# Shaping a minibinder for a Panacea domain protein

A tyrosine stood on a loop of the target, just after a tryptophan and a lysine, offering both an aromatic face and a hydroxyl group. It belonged to a Panacea domain-containing protein from Bradyrhizobium, the subject of this design run for an 84-residue helical minibinder.

Target sequence, possibly a single domain: MSATSQVYSSRSIANYLLEQCGARGGLDPLQTIKLTYIAHGFHLGFYDDPLIEDDVEAWKYGPVVRPVYSMVPYGSSKVTQPITLERPNLTARDKGLVDAIIQNYSGLSGLYLSSLTHQQGTPWAITWQRFGQNAVIPRELIREHYKRVIAGGSAAVGTLGL

Starting binder: MKLTKKEKILLIGLLFIYFAYLAGENPFDDDDDDDYDDALFLSSDSISEDDIRLIRSIIRKLSSESGEMSAIRRMVERYLERVR

Structure prediction before any mutation:
Amino acid sequence: MSATSQVYSSRSIANYLLEQCGARGGLDPLQTIKLTYIAHGFHLGFYDDPLIEDDVEAWKYGPVVRPVYSMVPYGSSKVTQPITLERPNLTARDKGLVDAIIQNYSGLSGLYLSSLTHQQGTPWAITWQRFGQNAVIPRELIREHYKRVIAGGSAAVGTLGL
Amino acid sequence: MKLTKKEKILLIGLLFIYFAYLAGENPFDDDDDDDYDDALFLSSDSISEDDIRLIRSIIRKLSSESGEMSAIRRMVERYLERVR
């Protein structure tokens, strides 16, 4: 049985991440970009519907959500507050998912998160090999990969990548 | 030499970043956006102290290797020097 899902702007999700992580030292811009993608991936895997309305693109540095990339500042200083006023009106389900992503992944560096997305067999890797630089990563690839990550349990991230 | 799972994950990410950087760079390319992307993705603040420990462990574990593994070690060393 499918559940009704809302789709959010990626900028609003990124601002939510920054707001929730501010008291714990914030997120660097690379963390912000990657956590937005990861939340979207788990949402597709658990609920078959996208979290964010924006496409994910395969860049040399991994998956990128372009509106979030454009929003984050130059450099790498930790951002401890939302960058714009955009906020998602998260349902209880979606808030629970995004908060779980924060709990499990916000402690990993931007470099390490990026490295997880470069692993063989990930949506990024398949898209990069098949379609080249800056290609849109098909949502179907993301959904199917994250279904495998979910089915594999707690250890699957280190084995399958993201 | 045996790399841990975390070390393998990080090494693969670094190799791709470095290989893509060398293969894709043209010194006569005047696209200013390339410098912004490199500054964002290669910044020292995107790397944790745990990452640095893992990178040093990778370098040590590769130190007795020759051939392609020696080249990989030198590439990882140059990355570490750039970010620290």
């Amino acid at each position: 049985m499918s559940a009704t899902s809302q789709v959010y702007s990626s900028r609003s999700i990124a601002n939510y991440l920054l707001e929730q992580c501010g008291a714990r030292g914030g997120l660097d811009p690379l963390q912000t970009i990657k956590l937005t993608y990861i939340a979207h991936g788990f949402h597709l895997g658990f609920y078959d519907d996208p979290l964010i309305e924006d496409d994910v693109e395969a860049w040399k540095y991994g998956p990128v959500v372009r509106p979030v990339y454009s929003m984050v500042p130059y450099g790498s200083s930790k951002v401890t507050q939302p960058i714009t006023l955009e906020r998602p009106n998260l349902t209880a389900r979606d808030k629970g998912l995004v908060d779980a992503i924060i709990q499990n992944y916000s402690g990993l560096s931007g470099l390490y998160l990026s490295s997880l997305t470069h692993q063989q067999g990930t949506p990024w890797a398949i898209t990069w090999q098949r379609f080249g630089q800056n290609a849109v990563i098909p949502r179907e690839l993301i959904r199917e990969h994250y279904k495998r990550v979910i089915a594999g349990g707690s250890a699957a991230v280190g084995t399958l990548g993201l | 030499m045996k790399l841990t799972k975390k070390e393998k994950i990080l090494l693969i990410g670094l190799l791709f970043i470095y290989f893509a950087y060398l293969a894709g760079e043209n010194p006569f390319d005047d696209d200013d956006d390339d410098d912004y992307d490199d500054a964002l993705f290669l910044s020292s603040d995107s790397i944790s102290e745990d990452d640095i420990r893992l990178i040093r462990s990778i370098i040590r574990k590769l130190s007795s290797e020759s051939g392609e593994m020696s080249a990989i070690r030198r590439m990882v060393e140059r990355y570490l020097e750039r970010v620290r």

All structures and effects on binding described here came from computational prediction, not from laboratory experiments. Each variant carried replacements in the binder and was compared with the template, meaning the best design so far.

## Variant 1

The predicted effect of Lys6→Leu + Phe41→Ile on affinity was detrimental. In the template, Lys6 of the first helix lay against target Tyr112, while Phe41 of the second touched target Leu30, Trp59 and Tyr61. The variant could not be placed reliably. Isoleucine may have filled the ring's space poorly, although either replacement could have been responsible.

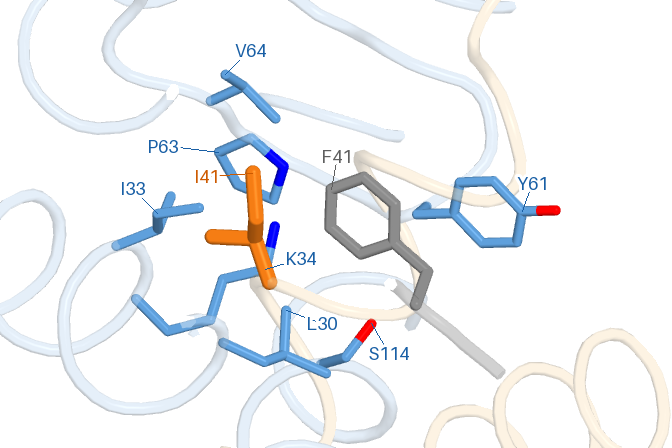
Phe41→Ile, overlaid on the template's pose near target Leu30, Tyr61 and Ser114, with the old side chain gray, the new one orange and target residues blue. Only one of the repeated predictions is pictured each time, with dashes for its possible hydrogen bonds; a bond that most other predictions lack is treated as absent in the text.

## Variant 2

With Ser46→Tyr + Ile47→Met present, the binder's hold was expected to loosen. This loop had gripped target Leu111 through a backbone hydrogen bond from Ser46 and packing by Ile47. No dependable binding arrangement emerged, perhaps because a bulky ring and a longer, more flexible side chain disturbed that close approach.

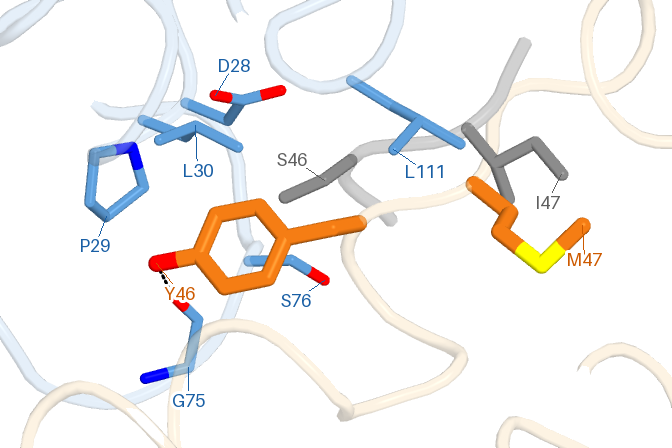
Ser46→Tyr + Ile47→Met, with target Leu30, Ser76 and Leu111.

## Variant 3

Once Ile12→Thr + Asp37→Met went in, the template was outperformed in predicted binding. Asp37, in the second helix, had hydrogen-bonded to target Tyr69. Methionine instead nestled against target Trp59, Tyr61 and Tyr69, rings well suited to its flexible, sulfur-containing chain, and binder Asp33 took over the hydrogen bond.

Thr12 rested on target Gln119, which isoleucine had only grazed. Although binder Glu25 lost its salt bridge to target Lys60, the pair entered the template.

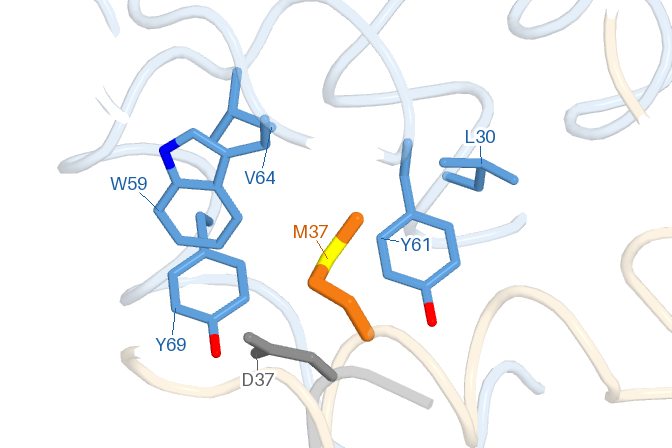
Asp37→Met, with target Trp59, Tyr61 and Tyr69.

## Variant 4

With Leu40→Ile + Arg73→Phe in place, the binder underperformed the template in the prediction. Ile40 kept leucine's contact with target Pro29 and added Leu30 and Tyr69, while position 73, in the fourth helix, had no lasting target contact in either form. Elsewhere, binder Tyr36 let go of target Pro73, and binder Tyr79 of target Leu111. Isoleucine's branching near the backbone may have shifted the second helix, but the contacts did not settle the cause.

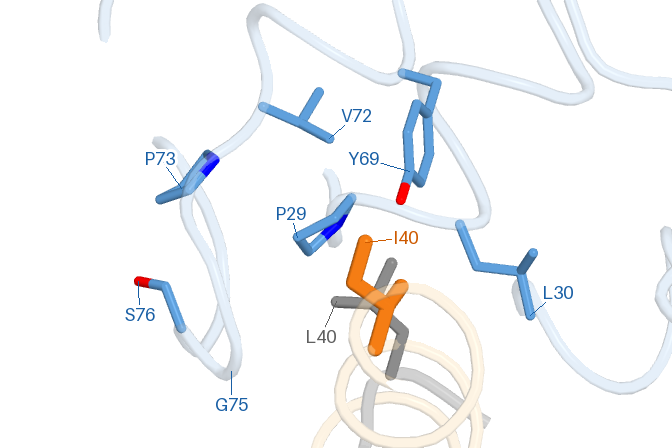
Leu40→Ile, with target Pro29, Leu30 and Tyr69.

## Variant 5

Leu10→Asn + Leu40→Ser brought a large predicted loss of affinity. Leu10, in the first helix, had covered target Leu111, and Leu40 had covered target Pro29. The model found no convincing complex, plausibly because small polar side chains made poor partners for these two nonpolar surfaces.

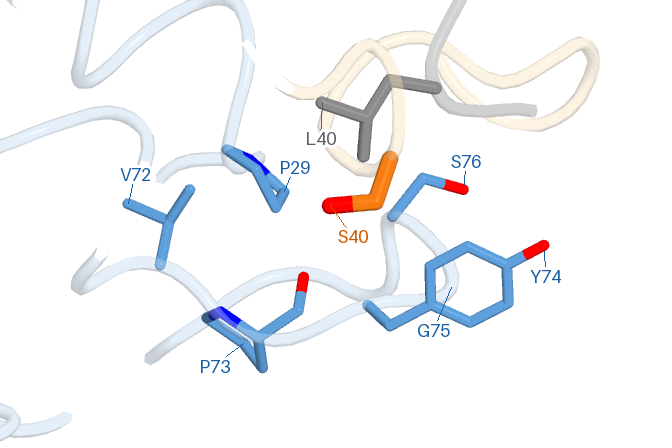
Leu40→Ser, overlaid on the template's pose near target Pro29, Val72 and Ser76.

## Variant 6

The computed effect of Thr12→Lys + Ile55→Tyr on affinity was strongly detrimental. Thr12 had sat against target Gln119, and Ile55, in the third helix, had just brushed target Leu111. The variant's placement was uncertain. Both new side chains were larger and might have crowded the interface or the binder's own core.

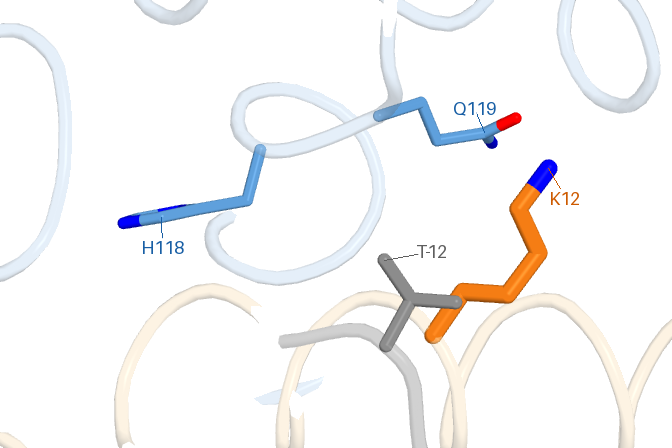
Thr12→Lys, with target His118 and Gln119.

## Variant 7

Given Ile17→Ala + Arg84→Gln, the binder's hold was predicted to tighten. Ile17, in the first helix, had touched target Tyr61 and His118, whereas alanine touched only Tyr61. Binder Met37 gained target Val64, though Asp33 lost a hydrogen bond to target Tyr69. The terminal residue 84 made no persistent target contact before or after.

A smaller, helix-friendly residue at 17 may have let the surfaces settle together. Both replacements were carried forward.

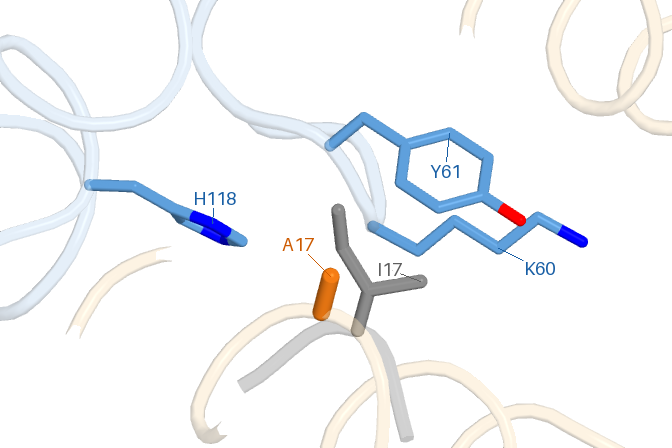
Ile17→Ala, with target Lys60, Tyr61 and His118.

## Variant 8

After Gly24→Asn + Ser48→Ala, the template remained by far the better predicted binder. These loop residues had only skimmed the target, Gly24 at Gln133 and Ser48 at Ser109, yet the variant had no trustworthy pose. Such light contacts did not explain the result. Glycine might have permitted a tight turn, or serine might have capped the following helix.

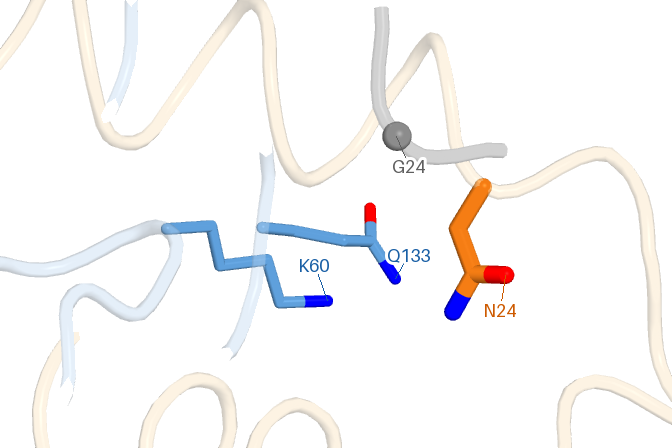
Gly24→Asn, overlaid on the template's pose near target Lys60 and Gln133.

## Variant 9

Carrying Ala17→Ile + Asp38→Leu, the binder fell short of the template's modelled affinity. Ile17 left target Tyr61 and only grazed Leu111. Leu38, in the second helix, still lay against target Tyr61 but lacked aspartate's hydrogen bond to it and its salt bridge to target Lys60.

Binder Phe16 also moved off target Trp124 toward Lys60 and Tyr61. That rearrangement suggested that bulk at 17 displaced the first helix, although the two replacements were not separated.

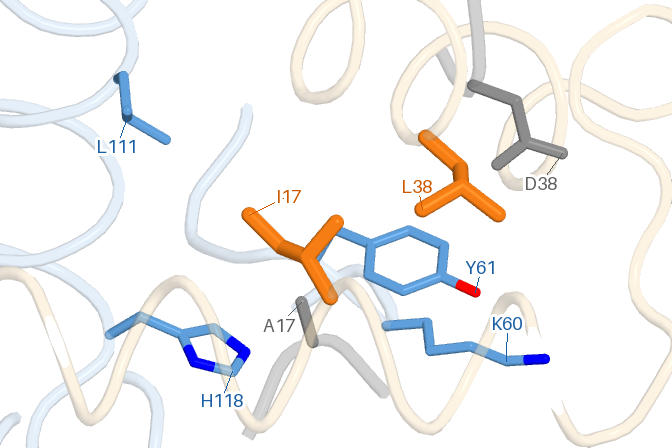
Asp38→Leu and Ala17→Ile, with target Lys60, Tyr61, Leu111 and His118.

## Variant 10

For Phe16→Arg + Ser46→Asp, the prediction was a large loss of affinity. Phe16, in the first helix, had spread across target His118, Gln119, Gln120 and Trp124, and the backbone of Ser46 had bonded to target Gly110 and Leu111. No reliable complex was obtained. Burying a charge at either close contact would probably have been costly.

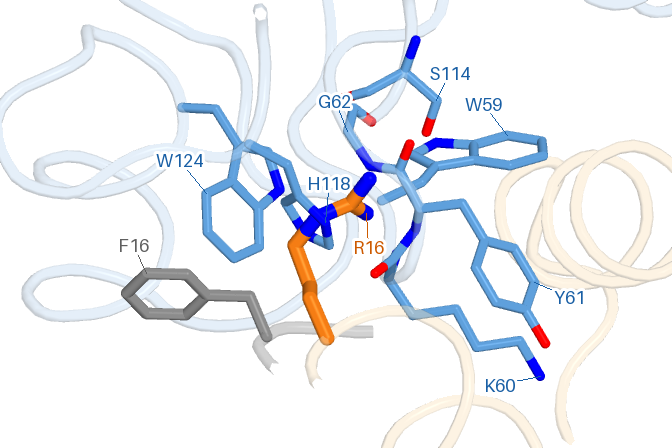
Phe16→Arg, overlaid on the template's pose near target Tyr61, His118 and Trp124.

## Variant 11

The expected effect of Phe16→Glu + Asp38→Asn on affinity was unfavorable. Of the ring's target partners, Glu16 retained only His118. Asn38 preserved the packing and hydrogen bond with target Tyr61 but, being neutral, lost the salt bridge to target Lys60. Together with the previous variant, this hinted that position 16 was better served by a ring than by either charge.

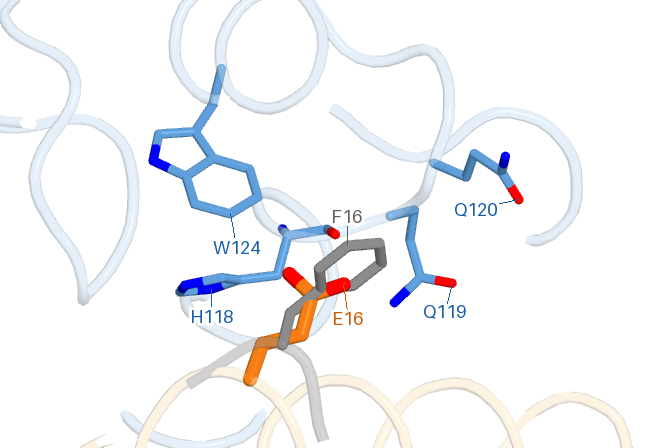
Phe16→Glu, with target His118, Gln119, Gln120 and Trp124.

## Variant 12

With Asp29→Thr + Tyr36→Phe present, the modelled hold loosened. Tyr36, in the second helix, had hydrogen-bonded to the backbone of target Val72, Pro73 and Tyr74. Phenylalanine lay against these residues and Tyr69 but, lacking the hydroxyl, formed none of those bonds. The missing donor seemed the likelier cause, since the loop residue 29 gave up only a faint touch on target Gln133.

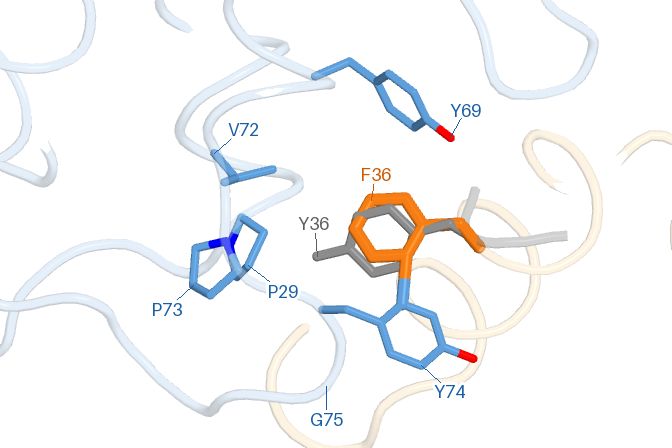
Tyr36→Phe, with target Tyr69, Val72, Pro73 and Tyr74.

## Variant 13

When Tyr36→Arg + Asp50→Glu was introduced, the template was surpassed as a predicted binder. Arg36 kept tyrosine's packing against target Tyr69 and Tyr74 and hydrogen-bonded to the backbone of target Tyr69, Val72 and Pro73. Its guanidinium group carried several donors, a natural match for backbone carbonyls, which fitted the interpretation of the phenylalanine variant.

Position 50, in the third helix, formed no stable target contact with either side chain. The pair joined the template.

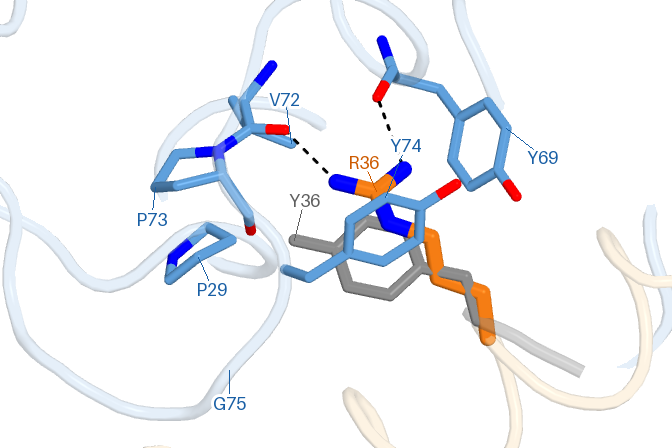
Tyr36→Arg, with target Tyr69, Val72, Pro73 and Tyr74.

## Variant 14

With Leu10→Phe + Leu40→Phe in place, the binder fell far below the template in predicted affinity. Phe10 kept leucine's target partners, Leu111 and Tyr112, while Phe40 reached beyond target Pro29 to Tyr69, Val72 and Tyr74. However, binder Phe16 lost target Gln119 and Gln120, and binder Ala20 lost target Trp128. The larger rings may have propped the surfaces apart, gaining local contacts at the expense of the overall fit.

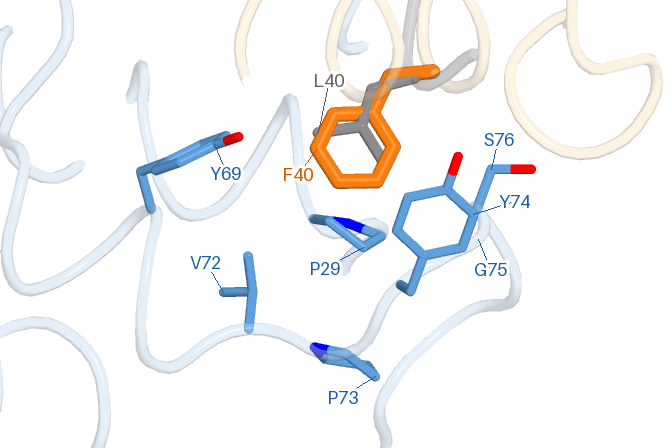
Leu40→Phe, with target Pro29, Tyr69, Val72 and Tyr74.

## Variant 15

Lys5→Glu + Asp38→Leu + Phe41→His + Ile47→Val gave a predicted gain in affinity. Glu5, in the first helix, stayed against target Gly158 and added hydrogen bonds to Thr159, including its backbone. Phe41 had contacted target Tyr61 and Leu111, whereas His41 lay against Leu30, Tyr61 and Ser114, preserving a ring while hydrogen-bonding to the serine. Val47 maintained the contact with target Leu111.

Leu38 again gave up aspartate's polar bonds while touching target Tyr61, so those bonds appeared dispensable in this setting. All four replacements were kept, and none could be credited alone.

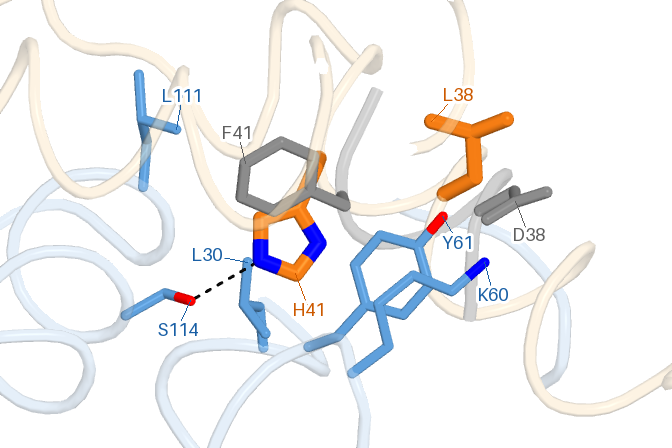
Phe41→His and Asp38→Leu, with target Leu30, Lys60, Tyr61 and Ser114.

## The final design and what the target favored

Variant 15 was the best design overall, with predicted binding far better than the starting binder's and a confidently modelled interface. It combined the replacements from variants 3, 7, 13 and 15.

Final binder: MKLTEKEKILLTGLLFAYFAYLAGENPFDDDDDDDRMLALHLSSDSVSEEDIRLIRSIIRKLSSESGEMSAIRRMVERYLERVQ

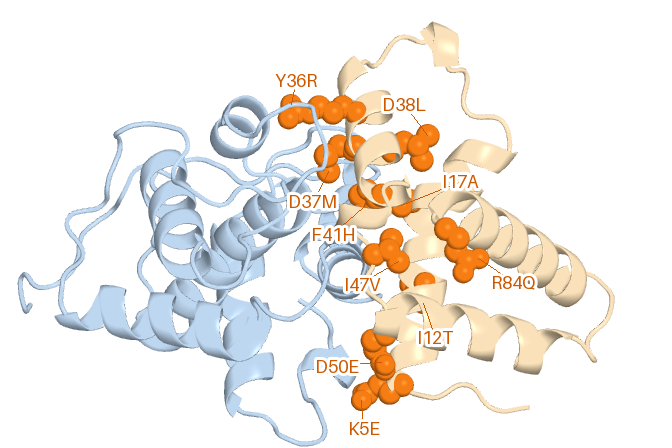
The final complex, with the target pale blue, the binder pale orange and side chains that differ from the start as orange spheres.

Along the binder's first helix, the predictions favored nonpolar Ile9 and Leu10 against the target surface from Leu111 to Leu116, an aromatic ring at 16 against target His118 and Trp124, and a small residue at 17 beside target Tyr61. Glu5 and Thr12 supplied polar side chains at the margin.

Along the second helix, they favored a hydrogen-bond donor at 36 for the backbone around target Val72, methionine at 37 among the target's aromatic rings, leucine at 40 on target Pro29, and a ring at 41, with histidine also bonding to target Ser114. Binder Glu25 and Asp34 paired with target Lys60, and Asp33 with target Arg66. Serine at 46 and a compact branched residue at 47 held the following loop against target Leu111.

Because replacements always came in groups, the cautions remained inferences. The predictions disfavored charge at 16, bulk at 17, loss of the donor at 36, larger or charged residues at 46, and exchanging the leucines at 10 and 40 for either small polar residues or large rings.